The antibody Fv described here covers a short helix near the N-terminus of a putative pterin-4-alpha-carbinolamine dehydratase from Comamonadaceae, along with a neighboring strand and loop. This surface mixes hydrophobic, small polar and charged side chains.

Target sequence: MNPIHQNRHALSATEIVTQLSKLNGEQAMGWLLIDGALEKSFNFKNFHETIGFVNAVAYICNTENHHPDLAVSYSKCTLRFCTHDFKSLSISDFFCASKVDALLS

Starting Fv: VH: QVQLVQSGAEVKKPGASVKVSCKVSGYDFDDYWFHWVRQAPGKGLEWMGGFAPAEDVTIYAQKFQGRVTMTEDTSTDTAYMELSSLRSEDTAVYYCATTRLYKTDEDVEQPWGQGTLVTVSS VL: QSVVTQPPSVSAAPGQKVTISCSGSSSNIDFFFVSWYQQLPGTAPKLLIYDDDDRPSGIPDRFSGSKSGTSATLGITGLQTGDEADYYCGTWDFRILELVFGGGTKLTVL

Computed backbone of the complex, before any changes:
Amino acid sequence: MNPIHQNRHALSATEIVTQLSKLNGEQAMGWLLIDGALEKSFNFKNFHETIGFVNAVAYICNTENHHPDLAVSYSKCTLRFCTHDFKSLSISDFFCASKVDALLS
Amino acid sequence: QVQLVQSGAEVKKPGASVKVSCKVSGYDFDDYWFHWVRQAPGKGLEWMGGFAPAEDVTIYAQKFQGRVTMTEDTSTDTAYMELSSLRSEDTAVYYCATTRLYKTDEDVEQPWGQGTLVTVSS
Amino acid sequence: QSVVTQPPSVSAAPGQKVTISCSGSSSNIDFFFVSWYQQLPGTAPKLLIYDDDDRPSGIPDRFSGSKSGTSATLGITGLQTGDEADYYCGTWDFRILELVFGGGTKLTVL
């Protein structure tokens, strides 16, 4: 059992800023805060690669028992993480986002 | 009781650099976000940037990016702000200030330093 | 222009109530907690309100904070001459990833 899911709480403003800075580091195309959620769009050459990425994300998120909203098209996947119980952000949102970024490194 | 004690006033010429220190006493240095805020004579508060030592995070305000460096010495519990390529409009009182890094149920103590006047004149 | 805005001045008589507004947007006041600071003449700013409406120990309950949407308000009741100061709101903004202050409000007690 992943202990992150046992310790759900809404992050403070300072914690959100801290975690967002750590998550994005110096990357030019980082995660954004949009309407209370942590959002990033990922672009691919074709649908095969796009769906491959979606499947990898699903595997990570099933393992962590924490799931994003996805919008998937031919060559693009947009992920939105939030903690629906709070309609806000928790450490789980940032942890899963970091695991997703690691897929492409 | 947490206290922030800053270094003394400085007079600098245009093009020089200044390094202001802020010594923390009375509490754990790692519990805070540290901010540098300046105030030109007769003007409002202007955030320059800040850092959280416990999380190894530093953010500089875009206006100062490339001219400002913020560092710390955890062995002496001292924060530093260095501003380079000084101009006359950098004349201001420079404050260090704190906010709590993590949410807590306890009463929040978030003090400011006494301020350091930096005068830039030729 | 400041990312968040405050009226430049307010005034009221001793014993009266005054409010000071702080107007922002969905990327700052609506999203993050707001803090309020008092700066007495010739001194460093002092925290009055944090987390929108919480008071640090030693701040009397005649100082209050509230927030609705993109606007935050500092309320001061029972005005005293010692309340003459500059008042600043502060919050984070996630679009620029900076701490932002309002331009400040000078309170005069007549």

All structures and effects on binding are estimates from a structure prediction model, and none has been measured. Binder residues are marked HC (heavy chain) or LC (light chain) and numbered sequentially along each chain; unmarked residues belong to the target. Each mutant is made from, and compared with, the reference, meaning the best design so far.

## Mutant 1: HC E55F

HC Glu55, in CDR-H2, lies against Thr18 and forms a salt bridge with Lys22. Replacing it with phenylalanine gives a predicted loss, and the mutant has no reliable binding pose. An aromatic ring cannot preserve the charge pair, which probably accounts for the result.

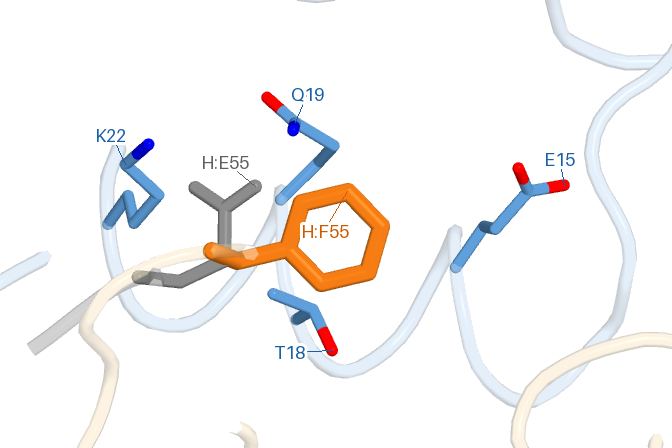
HC E55F beside target Glu15, Thr18, Gln19 and Lys22, with the old side chain in gray, the new one in orange and target residues in blue. Dashes in these pictures mark polar contacts in a single prediction; the text follows the consensus of the predictions, so the two can differ.

## Mutant 2: HC E55R

The same glutamate, the partner of Lys22, becomes arginine. This is predicted to destabilize the complex, and the binding geometry becomes uncertain. Arginine is long and polar, but it likely turns an attraction to Lys22 into a repulsion.

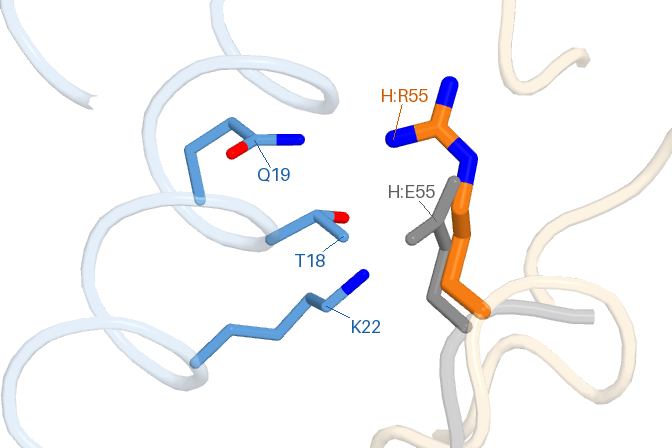
HC E55R near target Thr18, Gln19 and Lys22.

## Mutant 3: LC F31I

Isoleucine replaces LC Phe31 of CDR-L1, which rests on Ile16, Leu33 and Gly36. The mutation is computed to be unfavorable and leaves no dependable pose. Although still hydrophobic, a shorter, branched side chain may not span this patch as the flat ring does.

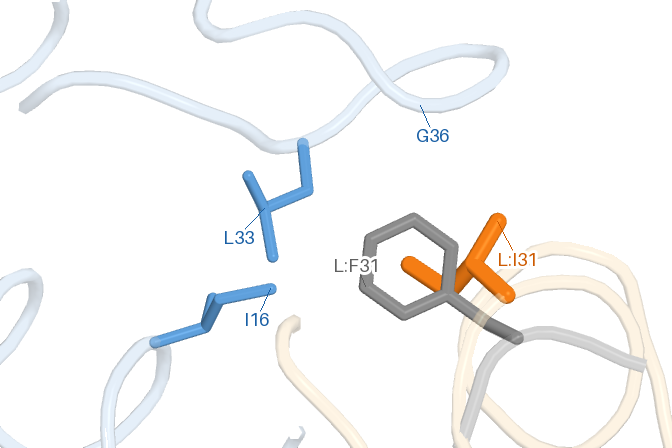
LC F31I with target Ile16, Leu33 and Gly36.

## Mutant 4: HC E55K, L101F, Y102T and LC F32L

In the reference, HC Glu55 pairs with Lys22, while HC Leu101 and HC Tyr102 of CDR-H3 contact Thr18 and Glu15, respectively. LC Phe32 covers Ala13, Ile16 and Val17. Together the mutations bring a predicted loss, with no well-defined complex. Charge reversal opposite Lys22 is a plausible contributor, but the individual effects cannot be separated.

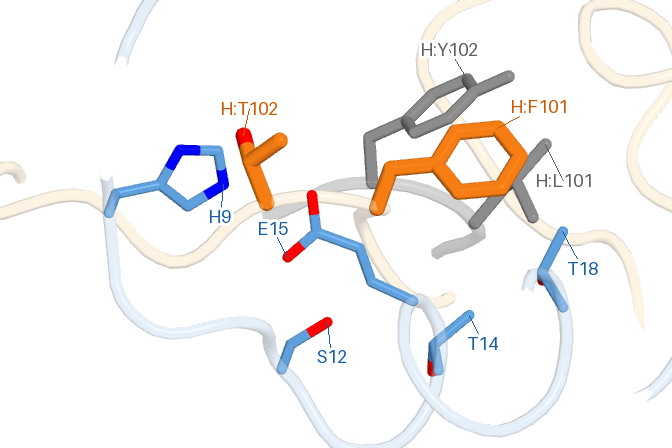
HC L101F and Y102T with target His9, Ser12, Thr14, Glu15 and Thr18.

## Mutant 5: HC Y102S

HC Tyr102, which leans on Glu15, is shortened to serine. A predicted loss follows, and the Fv cannot be placed reliably. Serine retains a hydroxyl but is probably too short to reach the target surface.

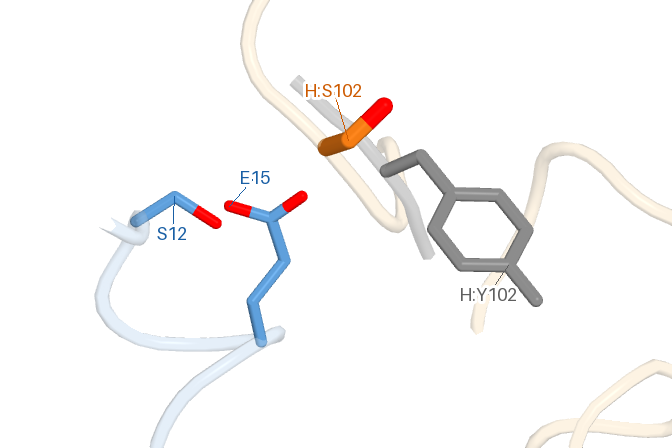
HC Y102S beside target Ser12 and Glu15.

## Mutant 6: LC F33Y

This mutation adds a hydroxyl to LC Phe33, a CDR-L1 residue that only grazes Ala13. It is predicted to destabilize the complex, and no clear pose emerges. So marginal a contact does not explain the effect, though the hydroxyl may be hard to accommodate.

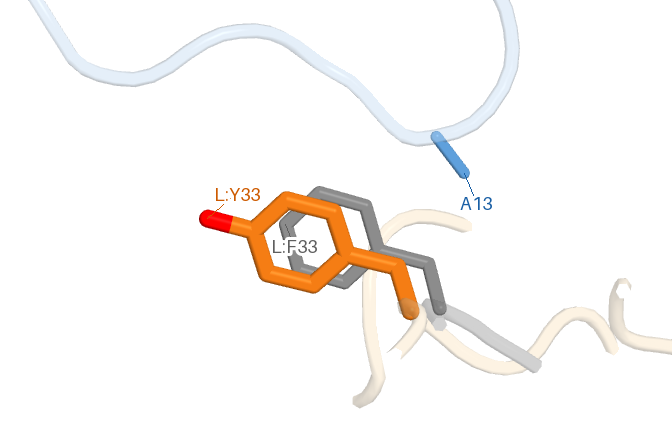
LC F33Y near target Ala13.

## Mutant 7: HC W33F, L101P and LC D30N, D52E

HC Trp33, in CDR-H1, sits against Thr14 and hydrogen-bonds to Thr18, which HC Leu101 also contacts. LC Asp30 and LC Asp52 make no consistent target contact. The combination yields a predicted gain and becomes the reference.

HC Phe33 keeps the Thr14 contact without the hydrogen bond, HC Pro101 brushes Ser12 and Glu15, and both new LC residues stay clear of the target. LC Trp92, in CDR-L3, now packs against and hydrogen-bonds to Thr14, while LC Phe31 leaves Ile16 and LC Leu97 leaves Val17. Repacking around Thr14 or a stiffer CDR-H3 may help, but no single mutation can be credited.

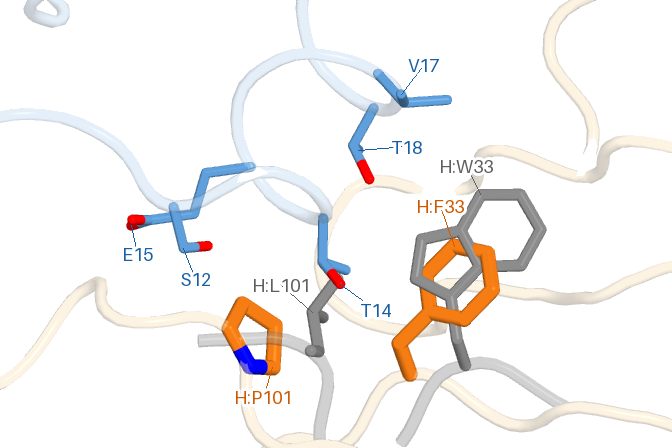
HC L101P and W33F with target Ser12, Thr14, Glu15, Val17 and Thr18.

## Mutant 8: HC Q110H

Histidine replaces HC Gln110, a CDR-H3 residue with no persistent target contact. Predicted binding is essentially unchanged, so the reference stays. The histidine also remains away from the target, and a restored contact between LC Leu97 and Val17 brings no evident benefit.

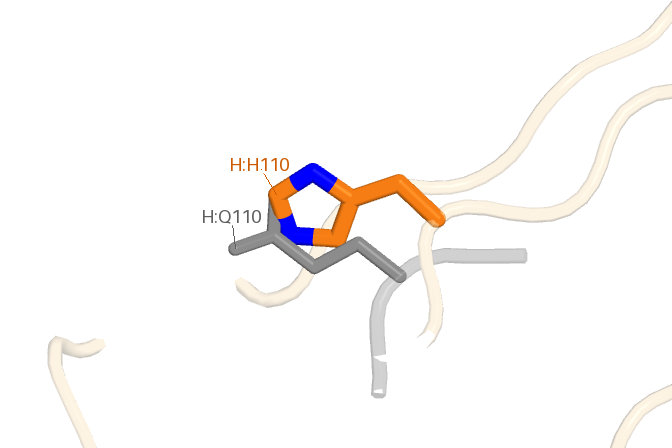
HC Q110H, with no target residue close enough to draw.

## Mutant 9: HC T99Y

HC Thr99 of CDR-H3, which just reaches Thr14, is enlarged to tyrosine. The substitution is computed to be unfavorable, even though the new ring makes fuller contact with Thr14. Its bulk may crowd a site already served by HC Phe33 and LC Trp92.

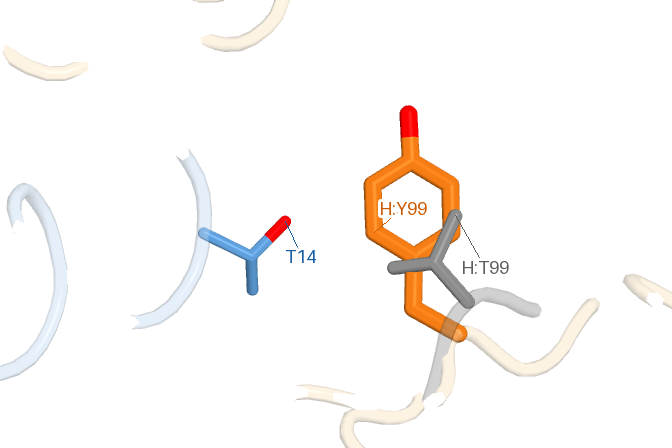
HC T99Y next to target Thr14.

## Mutant 10: HC D31N

HC Asp31, in CDR-H1, has no steady partner on the target and is changed to its neutral amide. The result is a predicted gain, and the mutation is carried forward. HC Asn31 makes no steady contact either, so direct interactions offer no explanation. Removing a negative charge might act indirectly, through electrostatics or loop shape.

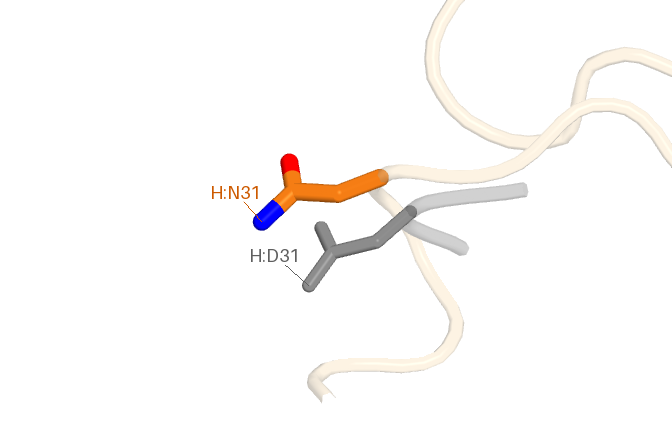
HC D31N, with no target residue near enough to be shown.

## Mutant 11: LC L97F

LC Leu97 of CDR-L3, now in contact with Leu20, becomes phenylalanine. The predicted loss is large, and no credible pose remains. The space against the helix probably fits leucine but not a wider, rigid ring.

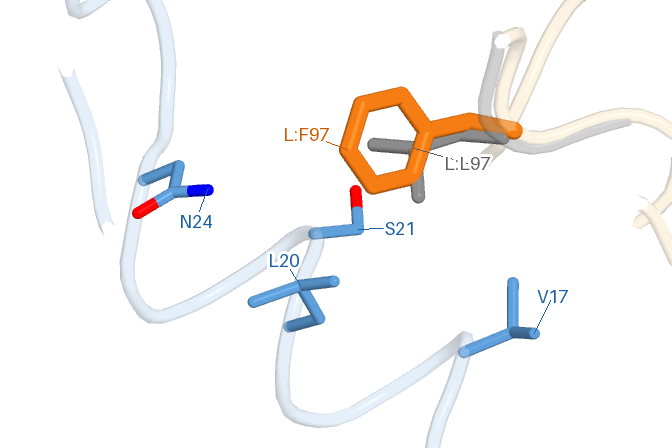
LC L97F with target Val17, Leu20, Ser21 and Asn24.

## Mutant 12: HC Y102K

Lysine takes the place of HC Tyr102, which still rests on Glu15. The mutation is computed to be roughly neutral and is not retained. The lysine packs against His9 instead of forming a salt bridge with Glu15. Taken with the serine mutant, this suggests that reach matters more here than aromaticity.

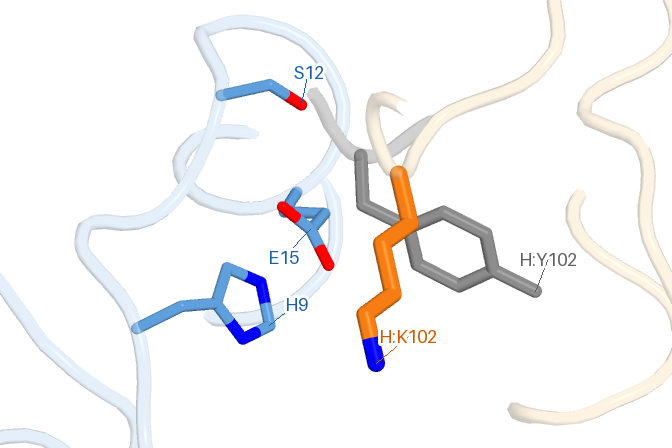
HC Y102K among target His9, Ser12 and Glu15.

## Mutant 13: HC F33L

HC Phe33, which lies against Thr14, is exchanged for leucine. This is predicted to destabilize the complex strongly, leaving its geometry unresolved. Both tryptophan and phenylalanine support a pose, so the site seems to need a flat aromatic face as well as hydrophobicity.

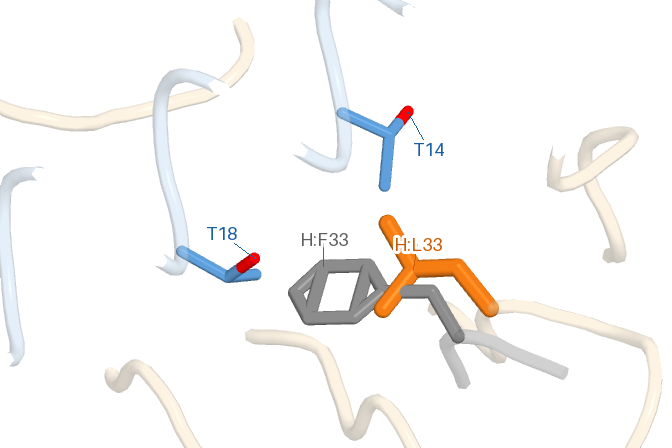
HC F33L beside target Thr14 and Thr18.

## Mutant 14: HC E55Q and LC F32Q, F94W, L97Q

At this stage HC Glu55 contacts Thr18, hydrogen-bonds to Gln19 and pairs with Lys22. LC Phe32 covers Ala13, Ile16 and Val17, LC Phe94 meets Leu33, and LC Leu97 meets Leu20. The set is computed to be highly unfavorable, with no trustworthy pose. Losing the salt bridge and placing polar amides on hydrophobic surface could both contribute, although neither is tested alone.

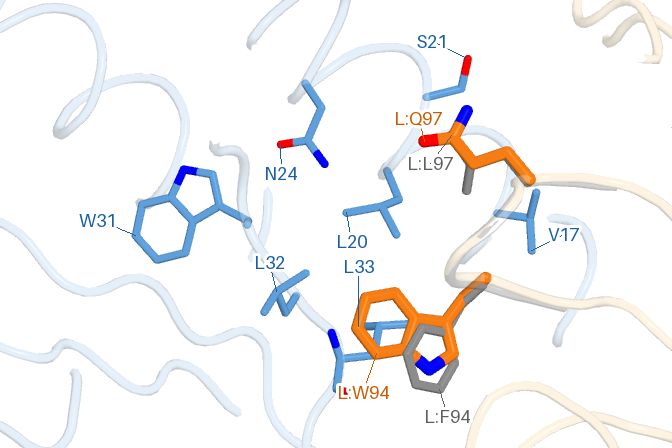
LC L97Q and F94W, laid onto the reference pose, with target Val17, Leu20, Ser21, Asn24, Trp31, Leu32 and Leu33.

## Mutant 15: HC F33Y, E55R and LC F32L, L97R

These mutations alter HC Phe33 at Thr14, HC Glu55 at Thr18, Gln19 and Lys22, LC Phe32 at Ala13, Ile16 and Val17, and LC Leu97 at Leu20. A large predicted loss results, and the Fv finds no consistent placement. HC E55R was already computed to be unfavorable alone, and an arginine facing Leu20 may add to the cost.

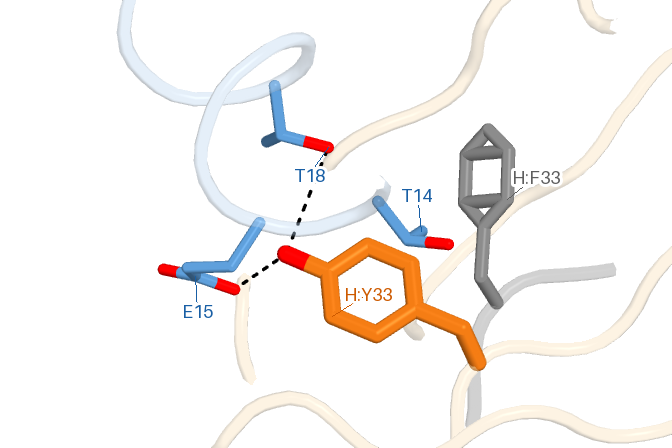
HC F33Y with target Thr14, Glu15 and Thr18.

## Mutant 16: HC Y102N and LC F31W, W92H, L97Y

In the reference, HC Tyr102 contacts Glu15, LC Phe31 contacts Leu33 and Gly36, and LC Leu97 contacts Leu20. LC Trp92 covers Ala13, Thr14 and Val17 and hydrogen-bonds to Thr14. The mutations are predicted to destabilize the complex severely, and the pose is indeterminate. A short residue at HC 102 and a ring at LC 97 echo earlier predicted losses, but the cause cannot be assigned.

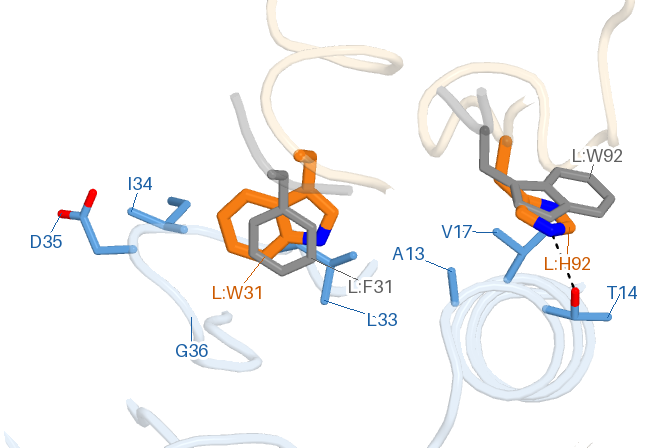
LC F31W and W92H with target Ala13, Thr14, Val17, Leu33, Ile34, Asp35 and Gly36.

## Mutant 17: LC I29K

LC Ile29, in CDR-L1, makes no regular contact with the target and is changed to lysine. The predicted gain is large, and this mutant becomes the reference.

The lysine only skims Asp35, but its neighbors rearrange. LC Phe32 releases Ala13, Ile16 and Val17, LC Phe33 takes over Ala13 and Ile16, and LC Phe94 also reaches Ile16. Attraction to Asp35 may help, though the weak contact suggests that reshaping of CDR-L1 and repacking of the hydrophobic patch matter more.

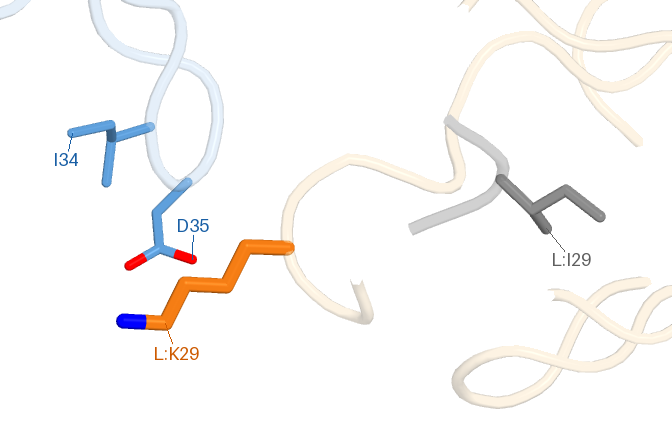
LC I29K near target Ile34 and Asp35, with the previous binder laid onto the new pose.

## Mutant 18: LC F94L

Leucine replaces LC Phe94 of CDR-L3, which now spans Ile16, Val17, Leu20 and Leu33. The outcome is a predicted loss, and the reference stands. Leucine retains only Leu33, probably because it is too small to bridge the strand and the helix.

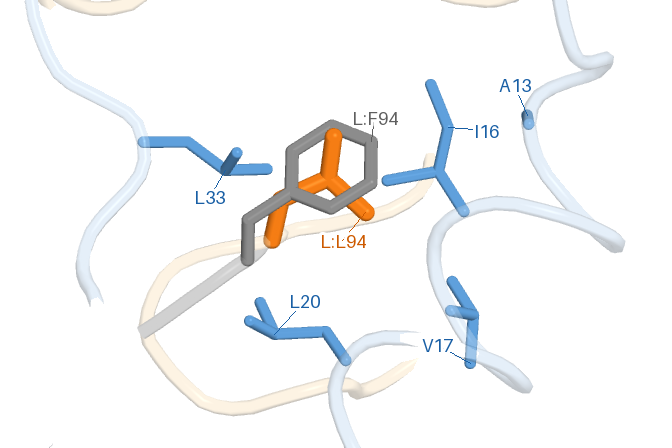
LC F94L with target Ala13, Ile16, Val17, Leu20 and Leu33.

## What the target asks of a binder

The best design is mutant 17, which carries HC D31N, W33F and L101P with LC I29K, D30N and D52E. It has a confidently modelled interface and a large predicted gain over the starting Fv.

Final Fv: VH: QVQLVQSGAEVKKPGASVKVSCKVSGYDFDNYFFHWVRQAPGKGLEWMGGFAPAEDVTIYAQKFQGRVTMTEDTSTDTAYMELSSLRSEDTAVYYCATTRPYKTDEDVEQPWGQGTLVTVSS VL: QSVVTQPPSVSAAPGQKVTISCSGSSSNKNFFFVSWYQQLPGTAPKLLIYDEDDRPSGIPDRFSGSKSGTSATLGITGLQTGDEADYYCGTWDFRILELVFGGGTKLTVL

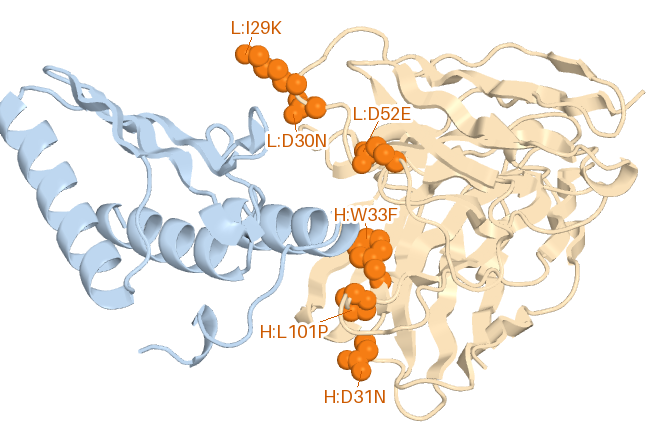
The final complex, with the target in pale blue, the binder in pale orange and side chains that differ from the start as orange spheres.

The predictions favor broad hydrophobic coverage of Ala13, Ile16, Val17, Leu20 and Leu33, supplied by aromatic residues at LC 33, 92 and 94 and a leucine at LC 97. They also favor an aromatic ring at HC 33 against Thr14 and a glutamate at HC 55 opposite Lys22. HC Val57 and HC Ile59 add packing along Thr18, Ser21 and Lys22, while HC Lys103 meets Leu11 and Ser12. HC 102, near Glu15, appears to need a long side chain. Away from the main contacts, lysine is favored at LC 29 and asparagine at HC 31, probably for indirect reasons.

The predictions argue against removing or reversing the charge that faces Lys22, shrinking the rings at HC 33 or LC 94 to leucine, and shortening HC 102 to serine. They likewise disfavor bulky rings at HC 99 or LC 97 and, at least in the starting pose, isoleucine at LC 31 or tyrosine at LC 33.